# Refining a two-helix minibinder against a thiosulfate sulfurtransferase

A tryptophan in the target's C-terminal loop was the most distinctive residue of this binding site. It lay beside a patch of methionine and phenylalanine side chains edged by charged residues. The target was thiosulfate sulfurtransferase from Robiginitomaculum sp., or possibly one domain of it. Every structure and binding outcome described here was computed rather than measured.

Target sequence: MLCLQFRHDMKSRHVNVYEAQELLKTTPDMVVLDLRTADEFEMFYIVDAVNLDCESEFFERRINQLDRDVPYLIHCHSGGRSIKVLELFKEHGFKNITHMDGGLREWMHTELPLISNWSI

Starting binder: QEEKKEERRMLIEMLIEIYDGFEEFLKNWRKKGGKTEEEEEEFKEEKEKFKRRFKELYRKILRV

The predicted pose of the binder on its target:
């Protein structure tokens, strides 16, 4: 029997890409965690994003070093990888985790307002 | 205004195609076992080709 608190932890905050953009505007302390590989991150990323490869053997150790009180927006390419690790964040005591559904693939439809300015 | 809007939409779809291709390219690389030094160099070169095409197209979108 799962406890009531576990049910609340399973109800992750989810936003689409448009809601994520608005949330970033209204939450200046929010940190974007890009859970893709370094090779993917090299191509482009949301401005100021921090890259933490969620398929790395070191992933759990790395998230353990993060500040639990900071609001995080997590994403990957299309949402598949990031959704799989959402529960791990909650198990590690993160209090404010928001998942961007659709990932960077859907973000591109928003006319790219927060895409990195790497030599552009 | 409608011509520029349609052009931007088309360019964005092309950018997404490049991104999807890059994702598939990386996925195939990760599945490959026993990579040789030449294969790693080819991977690096092909990766740079994707990045150049992406960046070029992104710059074009910004101008429209």
């Amino acid at each position: 029997m799962l406890c009531l608190q576990f049910r609340h932890d399973m109800k992750s905050r989810h936003v689409n890409v448009y809601e994520a953009q608005e949330l970033l505007k209204t939450t200046p302390d929010m940190v974007v965690l890009d859970l893709r590989t370094a090779d993917e991150f090299e191509m482009f990323y949301i401005v100021d994003a921090v890259n933490l490869d969620c398929e790395s053997e070191f992933f759990e150790r790395r998230i353990n070093q993060l500040d639990r009180d900071v609001p995080y927006l997590i994403h990957c390419h299309s949402g598949g990888r990031s959704i799989k690790v959402l529960e791990l964040f909650k198990e590690h005591g993160f209090k404010n985790i928001t998942h961007m559904d659709g990932g960077l693939r859907e973000w591109m439809h928003t006319e790219l307002p927060l895409i990195s300015n790497w030599s552009i | 205004q409608e011509e520029k809007k349609e052009e931007r939409r088309m360019l964005i779809e092309m950018l997404i195609e490049i991104y999807d291709g890059f994702e598939e390219f990386l996925k195939n690389w990760r599945k490959k076992g026993g990579k040789t030094e030449e294969e790693e160099e080819e991977f690096k070169e092909e990766k740079e080709k994707f990045k150049r095409r992406f960046k070029e197209l992104y710059r074009k979108i910004l101008r429209v």

The 64-residue binder laid two helices across the site. Each design made several replacements in the reference, meaning the best binder up to that point, and was compared with it. Because replacements came in groups, explanations involving any one of them are inferences.

## 1. D20N + E23L + L62A

Under D20N + E23L + L62A, predicted affinity moved downward. On binder helix 1, Asp20 had formed a salt bridge with target Arg105, whereas neutral Asn20 found no lasting partner. Leu23 removed a negative charge near target Glu40 but lost contact with target His77. Position 62 stayed off the interface. The broken bridge was a plausible cost, and the starting binder remained the reference.

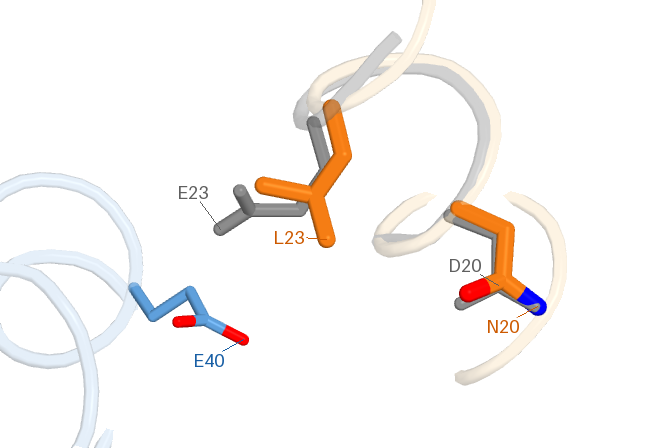
E23L and D20N with target Glu40, the old binder laid onto the new pose, showing old side chains in gray, new ones in orange and target residues in blue. The close-ups each come from a single predicted structure, whose polar contacts are dashed; the discussion ignores those that don't recur across predictions.

## 2. L15I + I16M + L26E

Given L15I + I16M + L26E, the model expected diminished binding. On helix 1, Ile15 lost a faint contact with target Leu112, and Met16 no longer reached target His109. Leu26 had rested against target Asp39 and Glu40. Glu26 hydrogen-bonded to target Thr37, but repulsion from those acids may have outweighed the new bond.

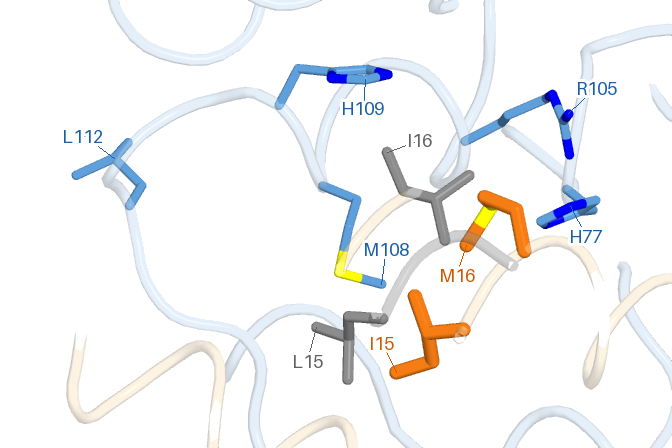
I16M and L15I with target Arg105, Met108, His109 and Leu112.

## 3. R8M + Y19K + R30E + Y58A

With R8M + Y19K + R30E + Y58A, predicted binding weakened sharply. The complex could not be modelled reliably, so only the old contacts offered clues. Binder Tyr19 had hydrogen-bonded to target Arg36 and His77 while lying against Phe44 and Met108, and binder Tyr58 had covered target Leu112, Ile115 and Ile120. Removing both rings and bringing a charge toward the hydrophobic patch may have undermined the interface.

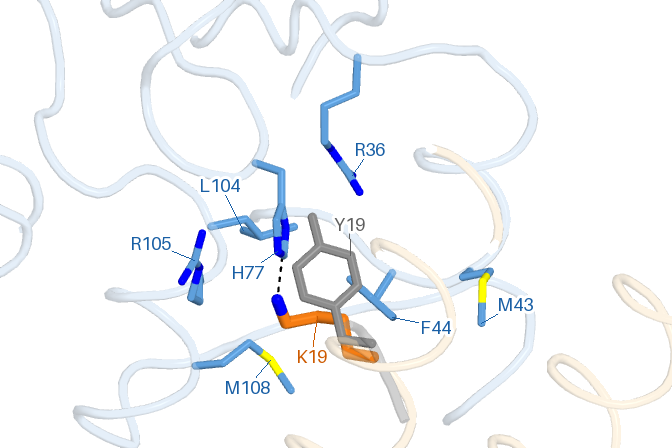
Y19K with target Arg36, Phe44, His77 and Met108.

## 4. E13N + L15V + F22L + F54Y

With E13N + L15V + F22L + F54Y, the binder was predicted to hold the target much less firmly. No trustworthy arrangement emerged. Binder Phe22 had met target Asp39 and Met43, while Phe54 on helix 2 had nestled among target Met43, Phe44, Met108 and Trp118. A hydroxyl can be costly to bury in such surroundings, although the smaller side chains at 15 and 22 could also have been responsible.

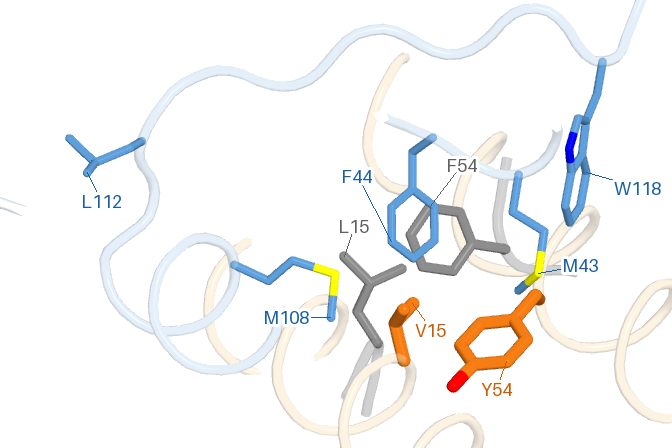
F54Y and L15V with target Met43, Phe44, Met108, Leu112 and Trp118.

## 5. F22I + Y58H

The computed verdict on F22I + Y58H was reduced binding. Binder Ile22 kept target Met43 but lost Asp39. On helix 2, the smaller His58 only grazed target Leu114, giving up the tyrosine's hydrophobic contacts. Binder Phe54 also parted from target Met43, suggesting looser packing along both helices.

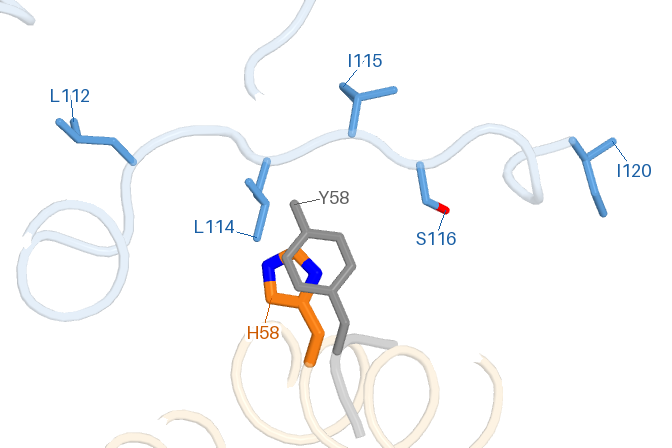
Y58H with target Leu112, Leu114, Ile115 and Ile120.

## 6. E23K + F50M + Y58W

Under E23K + F50M + Y58W, predicted affinity held roughly steady. Binder Lys23 removed the like-charge pairing with target Glu40, Met50 reached target Trp118, and Trp58 settled against target Leu114, Ser116 and Ser119 in place of the tyrosine's partners. Losses elsewhere, including binder Tyr19's hydrogen bond to target His77, may have cancelled any benefit. The reference did not change.

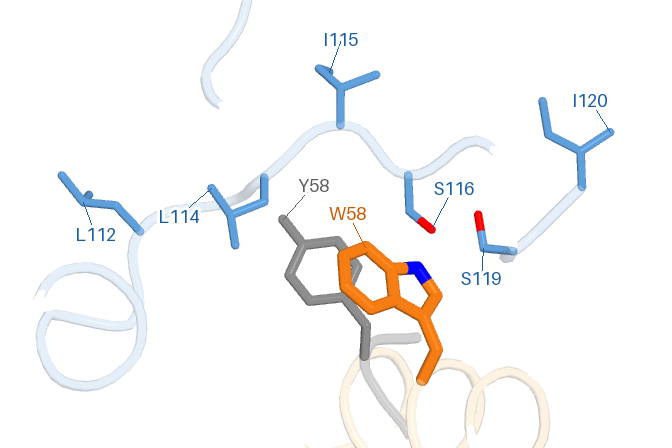
Y58W with target Leu112, Leu114, Ser116 and Ser119.

## 7. F22I + F54I + K55Q

Under F22I + F54I + K55Q, the binder's modelled affinity fell. Ile54 only brushed target Met43, where phenylalanine had spanned the hydrophobic patch. Ile22 again lost target Asp39, and Gln55 met target Ile120 instead of Trp118. A short, branched side chain probably could not supply the reach and flat surface of a ring.

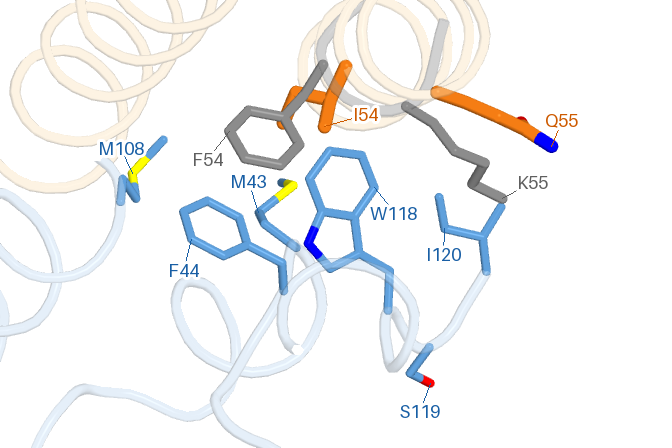
F54I and K55Q with target Met43, Phe44, Trp118 and Ile120.

## 8. L26V + F43L + K47Y + R59V

Given L26V + F43L + K47Y + R59V, the model expected greatly diminished binding. It could not place the binder with confidence. Lys47 on helix 2 had formed salt bridges with target Asp39 and Glu42, which an uncharged tyrosine could not reproduce. Shortening binder Leu26 may have compounded the loss at this acidic edge, while binder Phe43 and Arg59 had made only marginal contact.

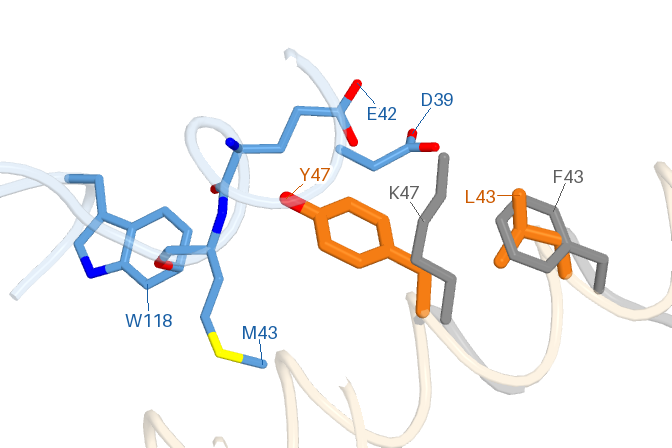
K47Y and F43L with target Asp39, Glu42 and Met43, the variant laid onto the earlier design's pose.

## 9. K27E + F54W

With K27E + F54W, predicted binding improved. Binder Trp54 retained the phenylalanine's contacts with target Met43, Phe44, Met108 and Trp118, and added a hydrogen bond to target Ser116. An indole offers both a broad nonpolar face and an NH donor, which suits a hydrophobic patch with a polar rim.

Binder Lys27 had made no lasting contact, and Glu27 sat near the like-charged target Glu55, so tryptophan seemed the likelier contributor. Binder Arg8 also gained a salt bridge to target Glu111. This design became the reference.

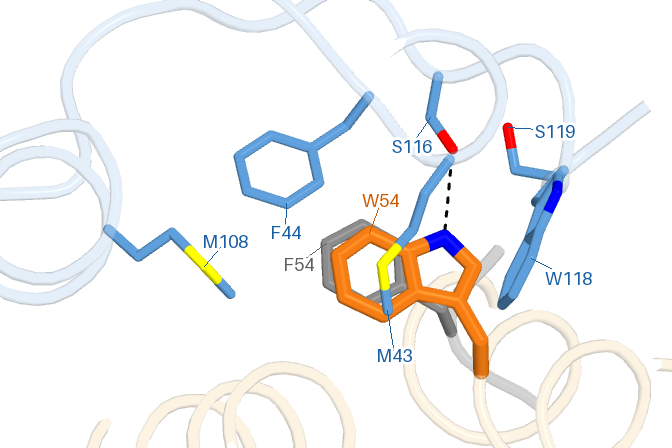
F54W with target Met43, Phe44, Met108, Ser116 and Trp118.

## 10. L15M + Y19A + I61K + R63N

With L15M + Y19A + I61K + R63N, the modelled binder held the target more firmly. Ala19 kept only target Phe44 from the tyrosine's broad set of partners, Met15 loosened against target Met108, and positions 61 and 63 stayed off the interface.

Those changes did not explain the gain. However, binder Phe22 now reached target Glu40, and binder Glu23 lay against target Arg81, so removing a bulky ring may have let helix 1 seat differently. All four replacements were carried forward in the new reference.

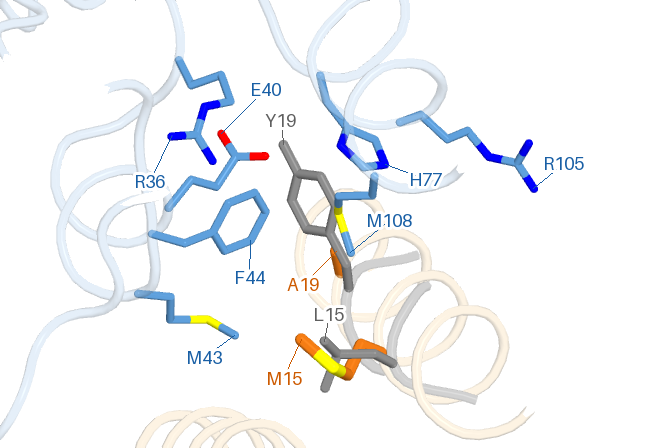
Y19A and L15M with target Glu40, Phe44, His77 and Met108.

## 11. I12Y + D20A + K55R

The predicted verdict on I12Y + D20A + K55R was reduced binding. At previously little-used positions, Tyr12 and Arg55 hydrogen-bonded to the target backbone at Met108 and Trp118, respectively. Ala20, however, surrendered the aspartate's links to target His77 and Arg105. The binder shifted, and its Arg8 lost the bridge to target Glu111. The new hydrogen bonds apparently did not repay these losses.

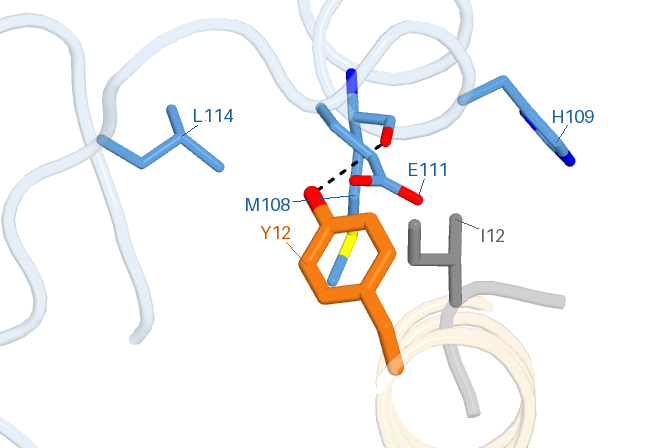
I12Y with target Met108, His109 and Glu111.

## 12. F22V + R59V

Under F22V + R59V, computed affinity went down steeply. Binder Phe22 had stretched across target Asp39, Glu40 and Met43, but valine reached only Met43. On helix 2, Val59 lost the arginine's contact with target Trp118. Either shortening could have mattered, though the result echoed the earlier designs that removed the ring at 22.

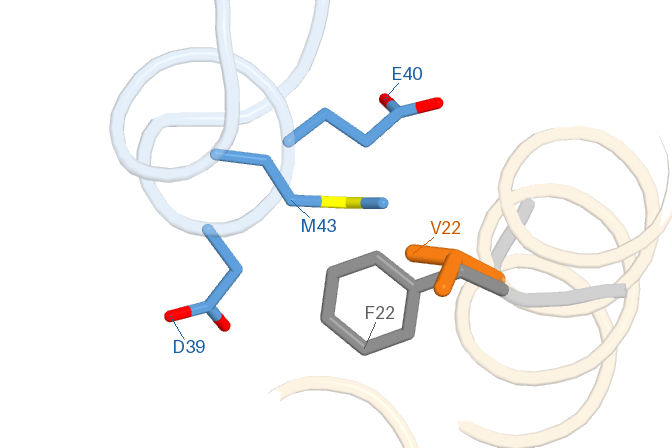
F22V with target Asp39, Glu40 and Met43.

## 13. E13N + W54P + K55R + Y58R

Under E13N + W54P + K55R + Y58R, predicted affinity moved far downward. Binder Pro54 touched target Met43 and Trp118 but lost Phe44, Met108 and the hydrogen bond to Ser116. Proline also lacks a backbone NH and may have strained helix 2. Arg58 exchanged target Ser116 and Trp118 for Ile120, Arg55 picked up target Trp118, and Asn13 changed little.

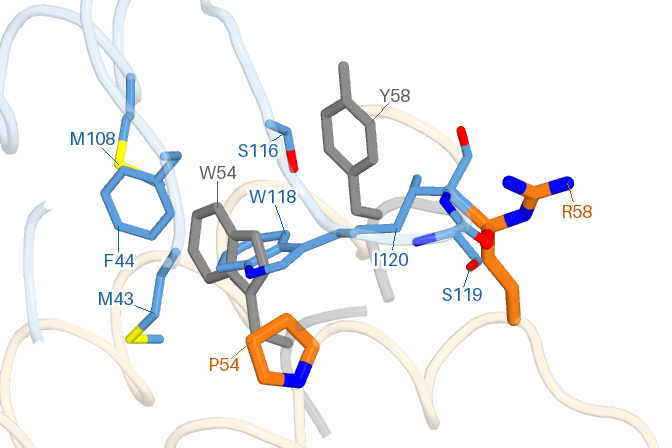
W54P and Y58R with target Met43, Phe44, Ser116, Trp118 and Ile120.

## 14. R8Q + E13M + I16L + R30M

Given R8Q + E13M + I16L + R30M, the model expected much weaker binding. Leu16 preserved the isoleucine's contacts with target Arg105, Met108 and His109, and position 13 had little to lose. The likelier damage lay toward the ends of helix 1, where neutral side chains erased the salt bridges from binder Arg8 to target Glu111 and from binder Arg30 to target Glu55.

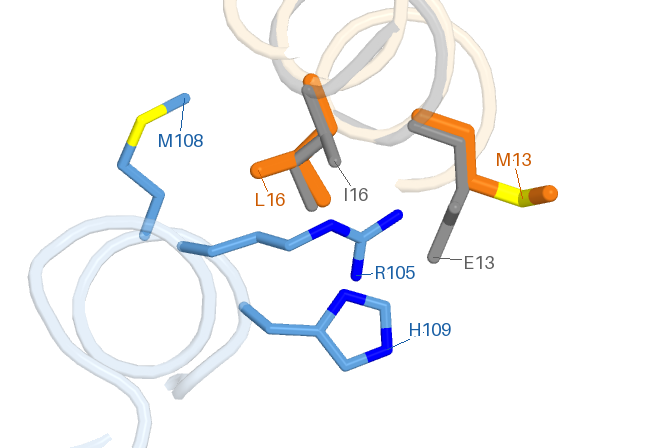
I16L and E13M with target Arg105, Met108 and His109.

## 15. F22Y + L26N + F50L

With F22Y + L26N + F50L, modelled binding weakened greatly. Binder Tyr22 kept the phenylalanine's partners, but polar Asn26 only skimmed target Thr37 and Glu40, and Leu50 lost a slight contact with target Met43. Reduced packing at 26 or a poorly accommodated hydroxyl at 22 could have contributed. The contacts did not fully explain so large a drop.

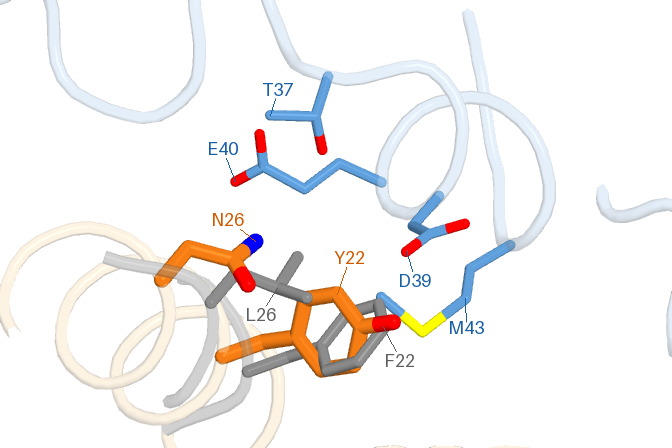
F22Y and L26N with target Thr37, Asp39, Glu40 and Met43.

## 16. D20Q + K51G

With D20Q + K51G, the binder was predicted to hold the target far less firmly. Gln20 made only glancing contact with target His77 and Arg105, in place of a hydrogen bond and a salt bridge. Gly51 gave up the lysine's bridge to target Glu42, and its flexibility may have destabilized helix 2. As with asparagine and alanine, a neutral residue at 20 accompanied a loss.

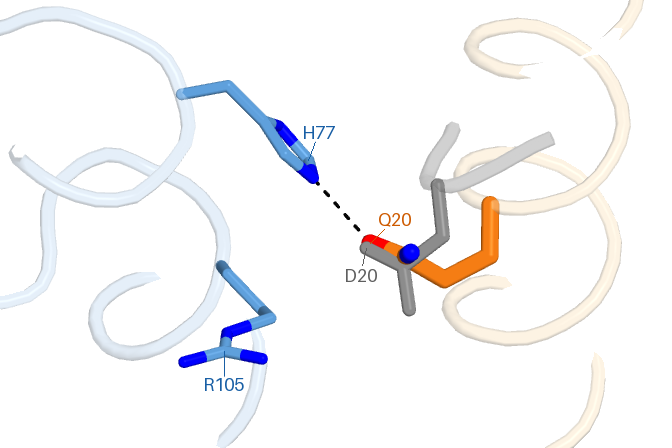
D20Q with target His77 and Arg105.

## 17. A19E + E23F + Y58V + L62Q

The computed verdict on A19E + E23F + Y58V + L62Q was greatly reduced binding. Binder Glu19 hydrogen-bonded to target His77 but placed a charge against the hydrophobic patch and near target Glu40, probably an expensive trade. Phe23 lost the salt bridge to target Arg81. Val58 gave up target Ser116 and Trp118 and scarcely reached Ser119.

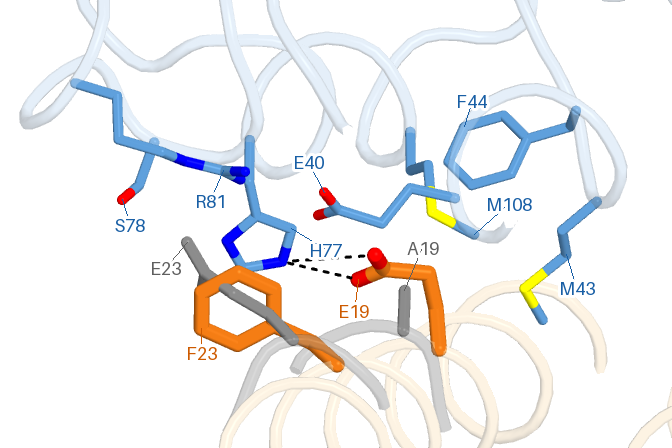
A19E and E23F with target Glu40, Phe44, His77 and Arg81.

## 18. E13D + I18L + L62N

Under E13D + I18L + L62N, predicted affinity went up. On helix 1, Leu18 reached target Met43, where isoleucine had made no lasting contact. Asp13 still only grazed target His109, and Asn62 stayed off the interface. Binder Ala19 also met target Met43, Ile12 settled against target Met108, and Arg9 hydrogen-bonded to the backbone of target His109. Closer packing along this helix plausibly helped, and the design became the reference.

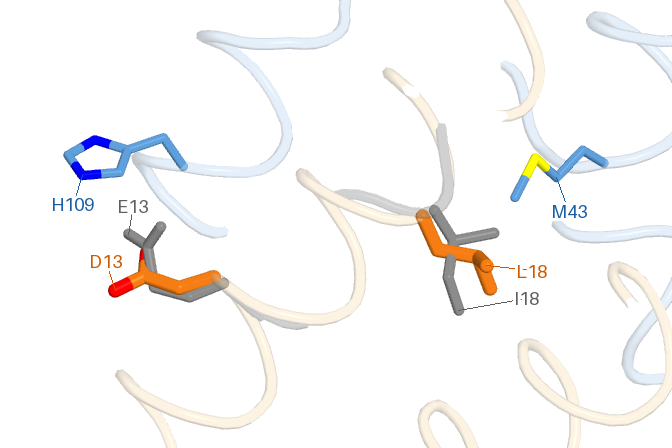
E13D and I18L with target Met43 and His109.

## What this target wants from a binder

Design 18 was the best overall, with far better predicted binding than the start. It carried K27E + F54W, L15M + Y19A + I61K + R63N and E13D + I18L + L62N.

Final binder: QEEKKEERRMLIDMMIELADGFEEFLENWRKKGGKTEEEEEEFKEEKEKFKRRWKELYRKKNNV

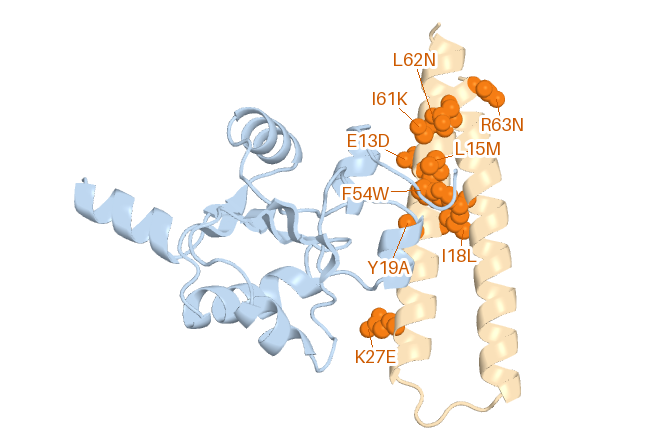
The whole final complex, with the target in pale blue, the binder in pale orange and side chains that differ from the start as orange spheres.

The predictions favored a hydrophobic center over target Met43, Phe44, Met108 and Trp118. The binder supplied it with Trp54, which also hydrogen-bonded to target Ser116 and Ser119, and Phe22, supported by Ile16, Leu18, a small Ala19 and, at the edge, Leu26. Position 58 appeared to suit a large aromatic side chain, either tyrosine or tryptophan.

Around that center, they favored complementary charges. Binder Asp20 paired with target Arg105 and Glu23 with target Arg81, although lysine at 23 was tolerated in one combination. Binder Arg8 paired with target Glu111, Arg30 with target Asp53 and Glu55, and Lys47 with target Asp39 and Glu42.

Although no replacement was tested alone, the predictions argued against neutralizing binder positions 8, 20, 30 or 47, putting a charge at 19, or making 26 polar. They also disfavored shrinking the rings at 22, 54 and 58, using tyrosine at 22 or 54, and placing proline or glycine in the binding face of helix 2.